The target is a TIGR02266 family protein from a Deltaproteobacteria bacterium.

Target sequence: MPPPNPEDLRTGVRAPLRLRVDYERMNSFFADYTKNLSKGGTFIKTTRPLEIGARCQFSFTLPALSEPLVLEGEVTWQLSTDAARARNEDPGMGIRFLFKDAAAQRDFESLIEKMMEDSLGPDATRALLKRG

Starting nanobody, numbered sequentially along its chain: QVQLQESGGGLVQPGGSLRLSCAASGDISSLNPMGWYRQSPGKQRELVATIFSGGFTLHVYSVKGRFTISRENAKNAWYLQMNSLKPEDTGVYYCHAFRRGRPSSWGQGTQVTVSS

In silico complex, binder last:
């Protein structure tokens, strides 16, 4: 077996690995947020997952915003093609988002949740986020 | 509590510029993220731009390349530089701040009118 060599997705200053996720509608992003991103991670479908521990940068392009939302992430688990077939699931990798600190995480969550509230209304937003 | 006061609105011709200011006073700890919203006649208030505690900024597509949000930490103030103004930018502009564990705070608004 080749020795494991964790990939650093920020390889110097010139060419970090970037994973682009384009949303055509804000409600698709809100759905992904409530399912995955608010839990601190997401799943990427791929038959070629990165090594566990690999770092990457996500760029989420939203229709409402002129700048992408950029998050760092780390691969924390994989689901092989064989294991995925046995579970009737997609192969891929689990990603944990990395925030600089708790304040950065709160700022991100506050903005997204307000955008949800403005779009869906406070009652629907509260129900989706399971807030009191 | 927290008081947010906007200034800098006014009447301007299309293609003109305005700089809006928002000053915060009172219990101003934990005001992040901060932003600008606007309300056009007959419409609901909408996001224009926001700035995060780390300085990262976001703008809506309708103002891309024309508006810039900024913050001056020493004065507890933030700004919206509005260039290349269009009639559809007409509305009341509100500053807004998130507050940890409390309802967010709004200013009273400043009118921007862009007319040909």
């Amino acid at each position: 077996m080749p020795p494991p060599n964790p990939e650093d997705l920020r390889t110097g200053v010139r060419a970090p690995l970037r994973l682009r996720v384009d949303y055509e509608r804000m409600n698709s992003f809100f759905a992904d947020y409530t399912k995955n991103l608010s839990k601190g991670g997401t799943f990427i479908k791929t038959t070629r997952p990165l090594e566990i521990g690999a770092r990457c940068q996500f760029s989420f392009t939203l229709p409402a915003l002129s700048e992408p939302l950029v998050l760092e992430g780390e691969v924390t688990w994989q689901l092989s093609t064989d294991a995925a077939r046995a579970r009737n699931e997609d192969p891929g990798m689990g990603i944990r988002f990395l925030f600089k600190d708790a304040a950065a995480q709160r700022d991100f969550e506050s903005l997204i949740e307000k955008m949800m509230e403005d779009s869906l209304g406070p009652d629907a937003t509260r129900a989706l986020l399971k807030r009191g | 509590q927290v008081q947010l006061q906007e200034s800098g609105g006014g009447l301007v011709q299309p293609g003109g510029s305005l700089r809006l200011s928002c000053a915060a006073s009172g219990d101003i700890s934990s005001l992040n993220p901060m932003g600008w919203y606007r309300q056009s006649p007959g419409k609901q208030r909408e996001l224009v731009a926001t700035i995060f505690s780390g300085g990262f900024t976001l703008h809506v597509y309708s103002v891309k390349g024309r508006f810039t949000i900024s913050r001056e930490n020493a004065k507890n103030a933030w700004y919206l530089q509005m260039n290349s103004l269009k009639p559809e930018d007409t509305g009341v502009y509100y500053c807004h701040a998130f507050r940890r564990g409390r309802p967010s705070s709004w200013g009273q608004g400043t009118q921007v009118t862009v007319s040909s």

None of these binders has been made or assayed; all structures and effects on binding are predictions.

## Candidate 1

Q: In the nanobody's CDR2, Thr50 rests against target Leu111, and Phe56 grazes target Pro68. What do p.Thr50Arg and p.Phe56Ser do together?

A: They come out far behind the starting design in the prediction, with no reliable binding pose. A charge beside a leucine may be costly, though either mutation could be responsible. The starting design remains the template, the best so far.

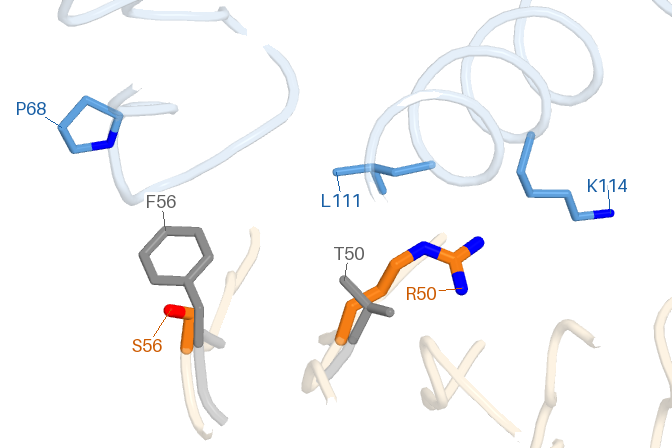
Binder p.Thr50Arg and p.Phe56Ser near target Pro68, Leu111 and Lys114, with old side chains gray, new ones orange and target residues blue. In every panel, a dashed line is a polar contact in that particular model; only those that persist from model to model count as bonds in the text.

## Candidate 2

Q: Also in CDR2, Leu58 contacts target Glu67 and Leu69, while His59 hydrogen-bonds to target Ser66 and Glu67. How do p.Leu58Met and p.His59Met fare?

A: The prediction puts them far behind, and the complex is uncertain. Methionine keeps the backbone groups but cannot replace histidine's side-chain hydrogen bond to Glu67, which may matter.

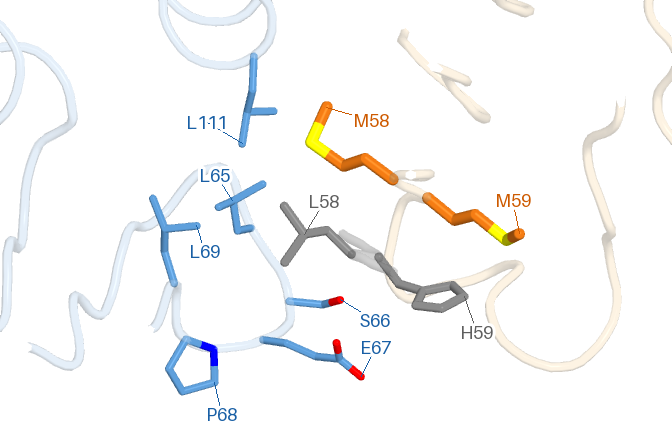
Binder p.Leu58Met and p.His59Met beside target Ser66, Glu67 and Leu69.

## Candidate 3

Q: What if those same residues, facing the target's Ser66 to Leu69 stretch, receive p.Leu58Met and p.His59Val?

A: This candidate comes out far behind in the prediction, without a dependable pose. Valine also lacks a polar side chain, but the shared Met58 could equally be the cause.

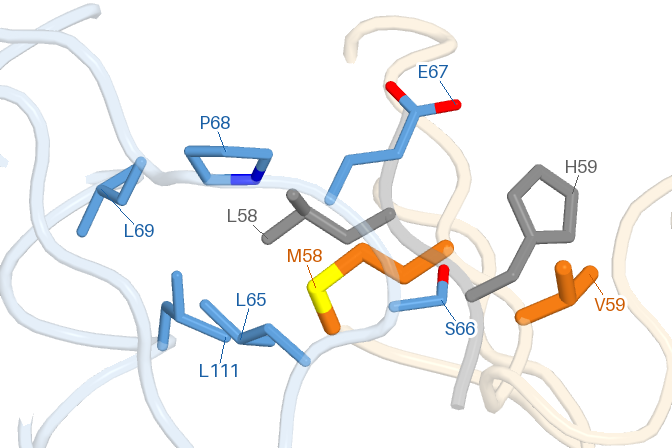
Binder p.Leu58Met and p.His59Val beside target Ser66, Glu67 and Leu69.

## Candidate 4

Q: Asn32 in CDR1 brushes target Asp107, and Thr57 in CDR2 brushes target Glu67. What follows from p.Asn32Glu with p.Thr57Leu?

A: The pair lands far behind in the prediction, and its placement is unclear. Glutamate may be repelled by Asp107, although neither mutation is tried alone.

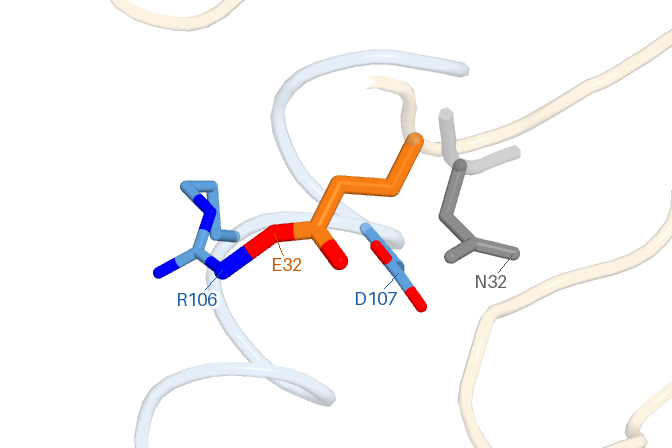
Binder p.Asn32Glu near target Arg106 and Asp107.

## Candidate 5

Q: Thr50 touches target Leu111, and Leu58 touches target Glu67 and Leu69. How do p.Thr50Val and p.Leu58Trp compare with the template?

A: They come out far behind, with no trustworthy predicted complex. Valine removes a hydroxyl and tryptophan adds considerable bulk; either might upset the fit.

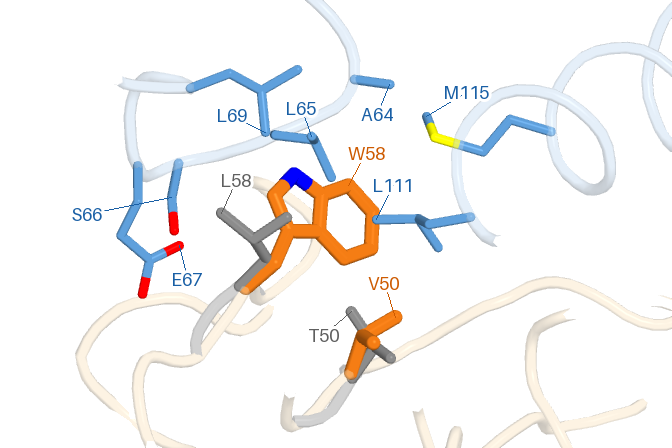
Binder p.Thr50Val and p.Leu58Trp laid onto the template's pose near target Leu65, Leu69 and Leu111.

## Candidate 6

Q: Thr50 shares target Leu111 with CDR2's Phe52, which also meets target Asp107. What happens with p.Thr50Phe and p.Phe52Tyr?

A: In the prediction they finish far behind, without a settled pose. Both enlarge side chains facing the same target helix, so crowding is plausible.

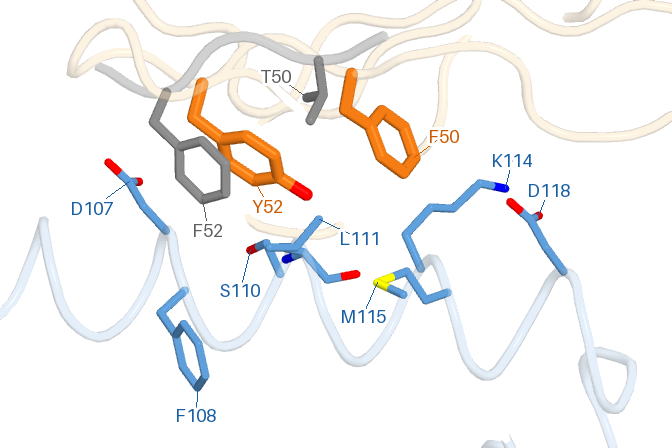
Binder p.Thr50Phe and p.Phe52Tyr near target Asp107, Leu111 and Lys114.

## Candidate 7

Q: Phe52 lies against target Asp107 and Leu111, and Leu58 against target Glu67 and Leu69. Where do p.Phe52Tyr and p.Leu58Ile leave the design?

A: Far behind in the prediction, with its pose in doubt. Tyrosine's hydroxyl may lack room, or isoleucine's branching may fit poorly.

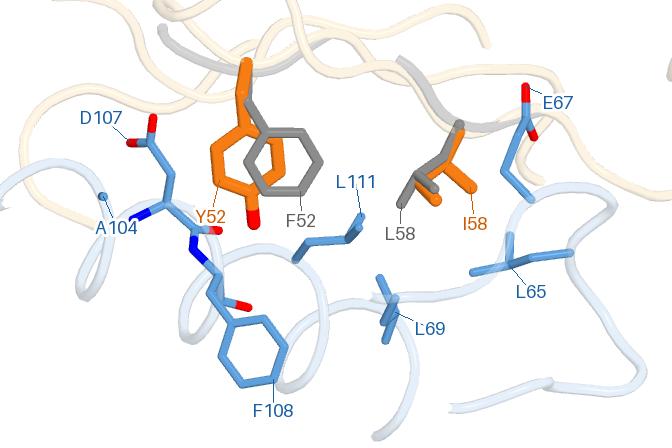
Binder p.Phe52Tyr and p.Leu58Ile laid onto the template's pose near target Leu69, Asp107 and Leu111.

## Candidate 8

Q: Arg100 in CDR3 sits near target Arg106, another positive charge, while Leu58 contacts target Glu67 and Leu69. What comes of p.Leu58Asn with p.Arg100Lys?

A: The candidate comes out behind in the prediction and has no reliable pose. Asparagine gives up hydrophobic surface and lysine keeps the positive charge, but their effects are not separated here.

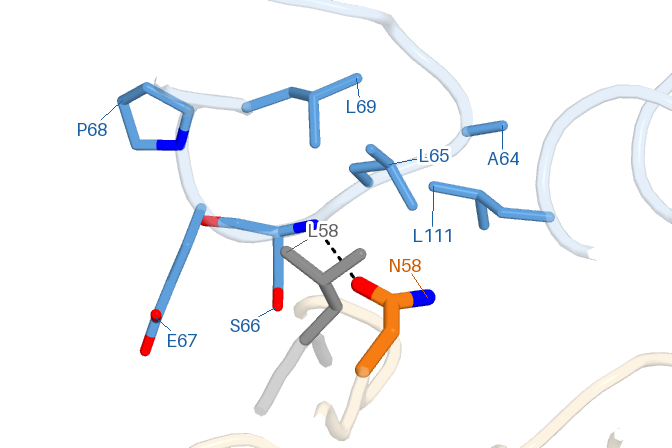
Binder p.Leu58Asn near target Leu65, Glu67 and Leu69.

## Candidate 9

Q: Gly54 in CDR2 has no lasting contact with the target. What does p.Gly54Arg do?

A: It falls far behind in the prediction, leaving the binding arrangement uncertain. Existing contacts do not explain this; a long, charged side chain may disturb the loop or crowd the target.

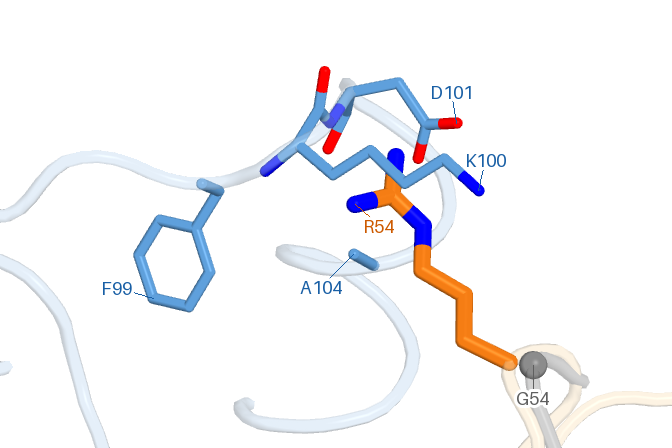
Binder p.Gly54Arg laid onto the template's pose near target Phe99, Lys100, Asp101 and Ala104.

## Candidate 10

Q: With Arg100 still close to target Arg106, how does p.Arg100Lys do alone?

A: It comes out behind in the prediction, again without a dependable pose. The charge is unchanged, so the cause is unclear, but this mutation could account for candidate 8's result.

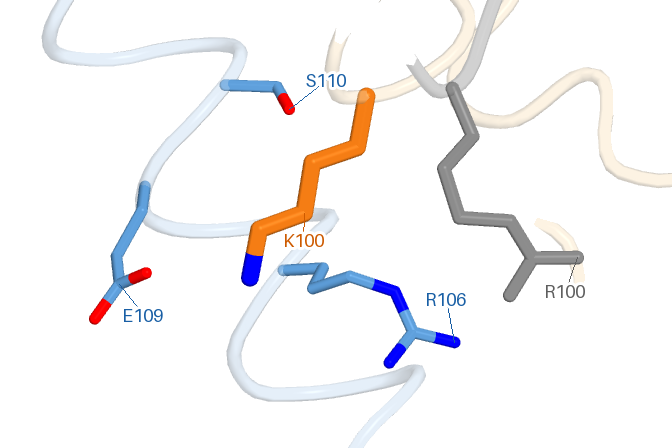
Binder p.Arg100Lys laid onto the template's pose near target Arg106, Glu109 and Ser110.

## Candidate 11

Q: Pro33 in CDR1 leans on target Asp107, and Arg100 neighbors target Arg106. What about p.Pro33Leu with p.Arg100Gln?

A: The prediction places them far behind and cannot settle on a pose. Removing the like charge is not enough in this pairing, and the contacts offer no clear explanation.

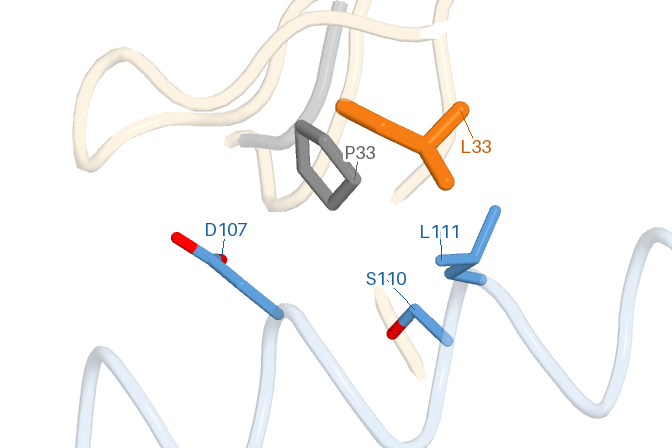
Binder p.Pro33Leu near target Asp107, Ser110 and Leu111.

## Candidate 12

Q: Pro33 contacts target Asp107, and His96 in CDR3 contacts target Lys114. How do p.Pro33Tyr and p.His96Asn fare?

A: They come out far behind, and the predicted complex is unreliable. Tyrosine may be too bulky against the helix, or asparagine may cover Lys114 less well.

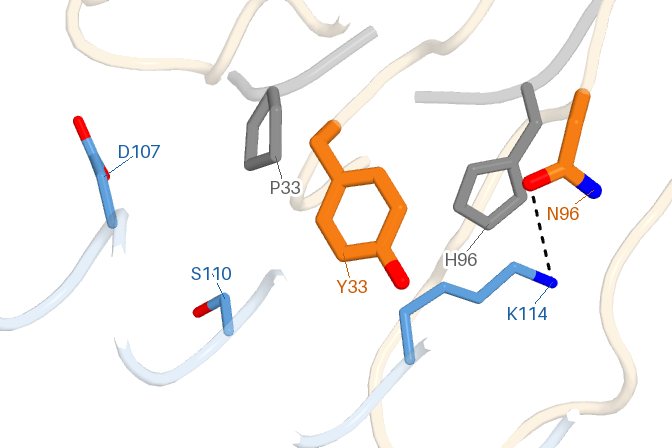
Binder p.Pro33Tyr and p.His96Asn near target Asp107, Ser110 and Lys114.

## Candidate 13

Q: Phe52 sits against target Asp107 and Leu111. What does p.Phe52Leu do alone?

A: It comes out ahead in the prediction and becomes the template. Leu52 keeps both contacts, while its neighbors rearrange. Binder Pro33 shifts from target Asp107 to Ser110 and Lys114, framework Tyr37 trades packing on Lys114 for a hydrogen bond, and Thr50 leaves target Leu111. The smaller side chain probably lets the helix settle differently, which fits the poor showing of both Tyr52 candidates.

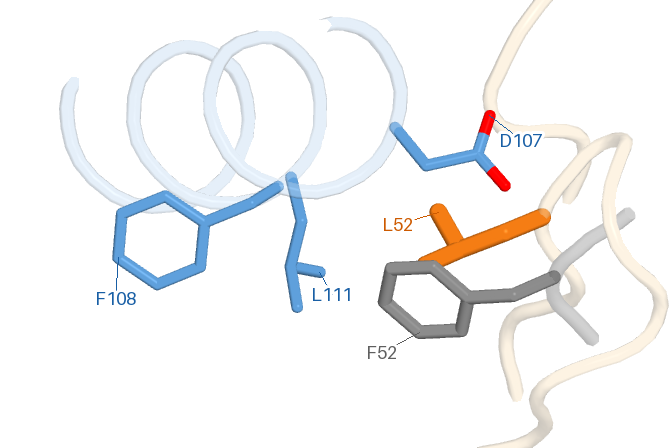
Binder p.Phe52Leu against target Asp107, Phe108 and Leu111.

## Candidate 14

Q: In this template, Pro33 touches target Ser110 and Lys114. Arg100 contacts target Ser110 and forms salt bridges with target Glu109 and Glu113. What do p.Pro33Leu and p.Arg100Lys do here?

A: The pair comes out ahead in the prediction, and both join the template. Leu33 keeps proline's contacts and adds target Leu111, which Leu52 releases. Lys100 retains the salt bridges and packs against Glu109. Binder Asn32 gains a hydrogen bond to Ser110 and Ser53 one to the Asp107 site, while Phe98 loses target Glu113 and Glu117.

Fuller coverage of the helix may help, though neither mutation can take sole credit. Both appeared in candidates that fell behind, so their value seems to depend on their surroundings, perhaps including Leu52.

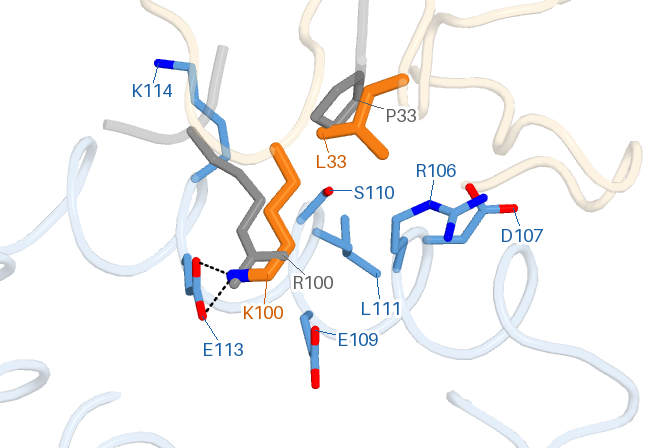
Binder p.Pro33Leu and p.Arg100Lys near target Glu109, Ser110, Leu111, Glu113 and Lys114.

## Candidate 15

Q: Leu58 now meets target Leu65, Leu69 and Leu111, and Phe98 in CDR3 meets target Ser110. What follows from p.Leu58Phe with p.Phe98Gln?

A: The prediction puts this candidate ahead, making it the template. Phe58 keeps the leucine contacts and adds target Glu67. Gln98 only skims target Lys114, and Asn32 loses its hold on Ser110. A flat, nonpolar ring may suit this leucine patch, but Gln98 could contribute too, and the still larger Trp58 fell behind in a different setting.

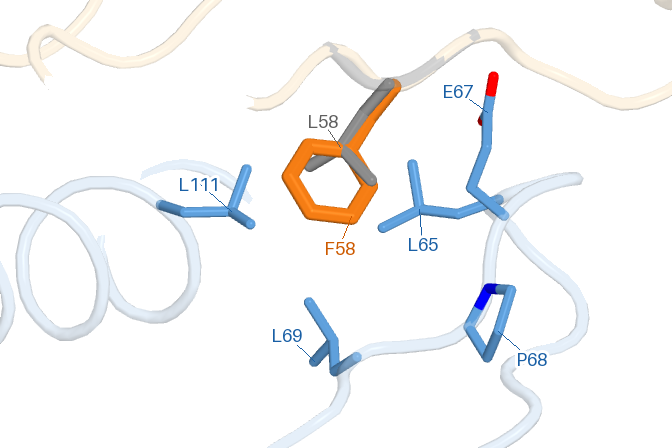
Binder p.Leu58Phe among target Leu65, Glu67, Leu69 and Leu111.

## Candidate 16

Q: Thr57 only grazes target Glu67. What does p.Thr57Tyr change?

A: It comes out about level in the prediction, so the template keeps Thr57. Tyr57 likewise just brushes Glu67, although binder Tyr37 gains contact with target Lys114. The added ring probably finds little to grip.

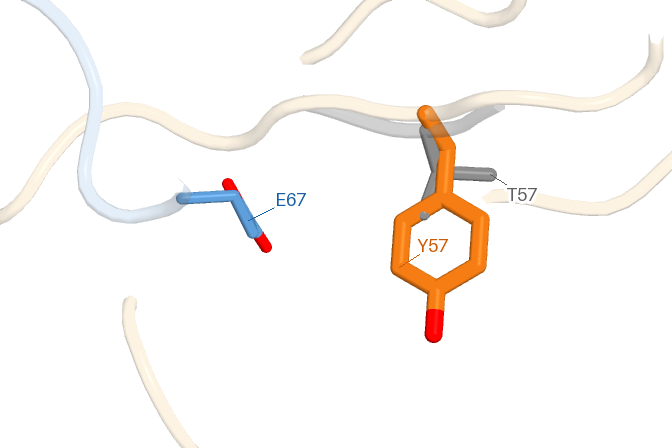
Binder p.Thr57Tyr near target Glu67.

## Candidate 17

Q: Leu33 covers target Ser110, Leu111 and Lys114, and His59 hydrogen-bonds to target Ser66 and Glu67. How do p.Leu33Arg and p.His59Tyr fare?

A: They come out far behind in the prediction, with no credible pose. Arginine brings positive charge toward Lys114, and tyrosine may not reproduce histidine's bonding geometry. Either could be to blame.

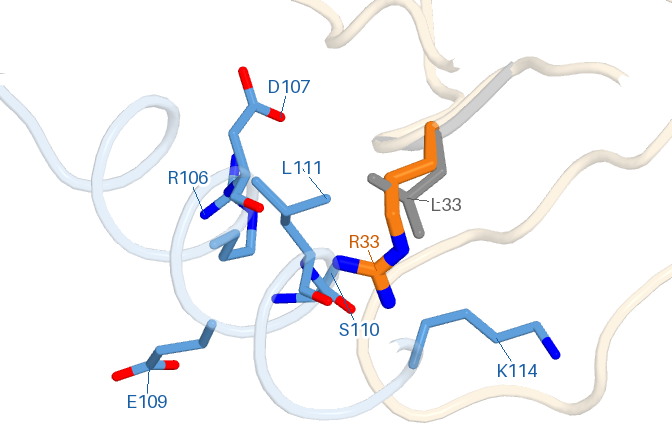
Binder p.Leu33Arg laid onto the template's pose near target Ser110, Leu111 and Lys114.

## Candidate 18

Q: Gly54 now makes a backbone hydrogen bond with target Asp107. What happens with p.Gly54Ser?

A: The prediction is essentially a tie, and Gly54 stays. Ser54 keeps the same bond, which needs no particular side chain. A small residue seems tolerated here, whereas arginine was not in the starting design.

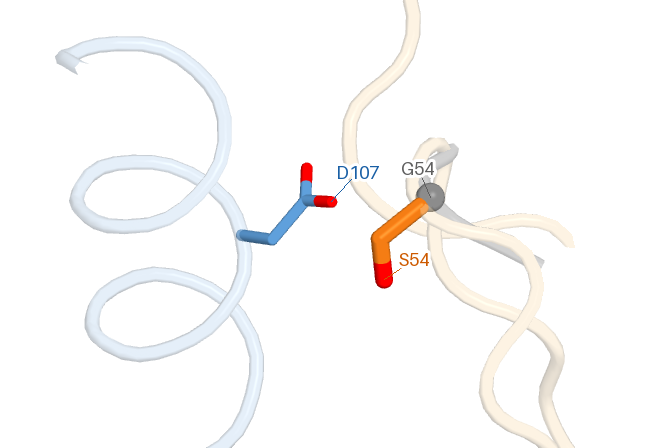
Binder p.Gly54Ser beside target Asp107.

## The resulting design

Candidate 15 is the best overall. It carries p.Pro33Leu, p.Phe52Leu, p.Leu58Phe, p.Phe98Gln and p.Arg100Lys, and comes out far ahead of the starting design, with a confidently predicted interface.

Final sequence: QVQLQESGGGLVQPGGSLRLSCAASGDISSLNLMGWYRQSPGKQRELVATILSGGFTFHVYSVKGRFTISRENAKNAWYLQMNSLKPEDTGVYYCHAQRKGRPSSWGQGTQVTVSS

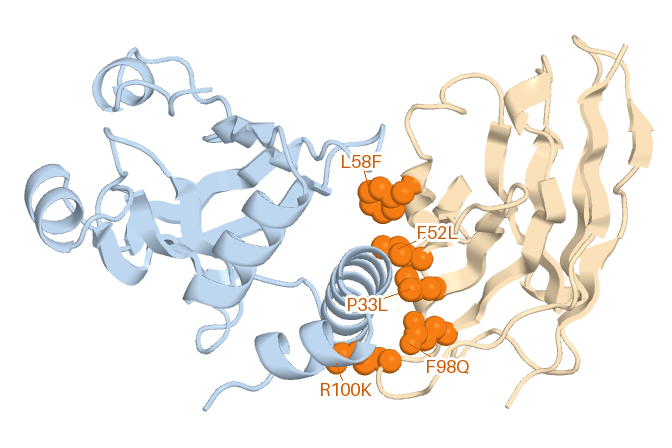
The whole final complex, with the target pale blue, the binder pale orange and side chains that differ from the start as orange spheres.

## What the predictions favor

Along the target's helix, the predictions favor medium-sized hydrophobic side chains: binder Leu52 against Asp107, and Leu33 across Ser110, Leu111 and Lys114. Binder Phe58 spans helix and loop, reaching target Leu65, Leu69 and Leu111. Only Leu52 shows its benefit as a lone mutation.

Polar partners surround this core. Target Asp107 takes hydrogen bonds from binder Asn32, Ser53 and Gly54. Binder Lys100 supplies positive charge to target Glu109 and Glu113, Tyr37 bonds to target Asp118, and His96 rests on target Lys114. At the target's loop, binder His59 bonds to Ser66 and Glu67, supported by framework Tyr61 against target Pro63, Leu65 and Ser66, and by Lys64 against Ser66.

The predictions disfavor arginine at binder position 54. They also counsel against replacing Thr50 or His59, or introducing Glu32, Tyr33, Arg33 or Tyr52, though that evidence comes only from paired mutations. Above all, they favor judging each side chain with its neighbors, since Lys100 falls behind in one template and is part of an advance in another.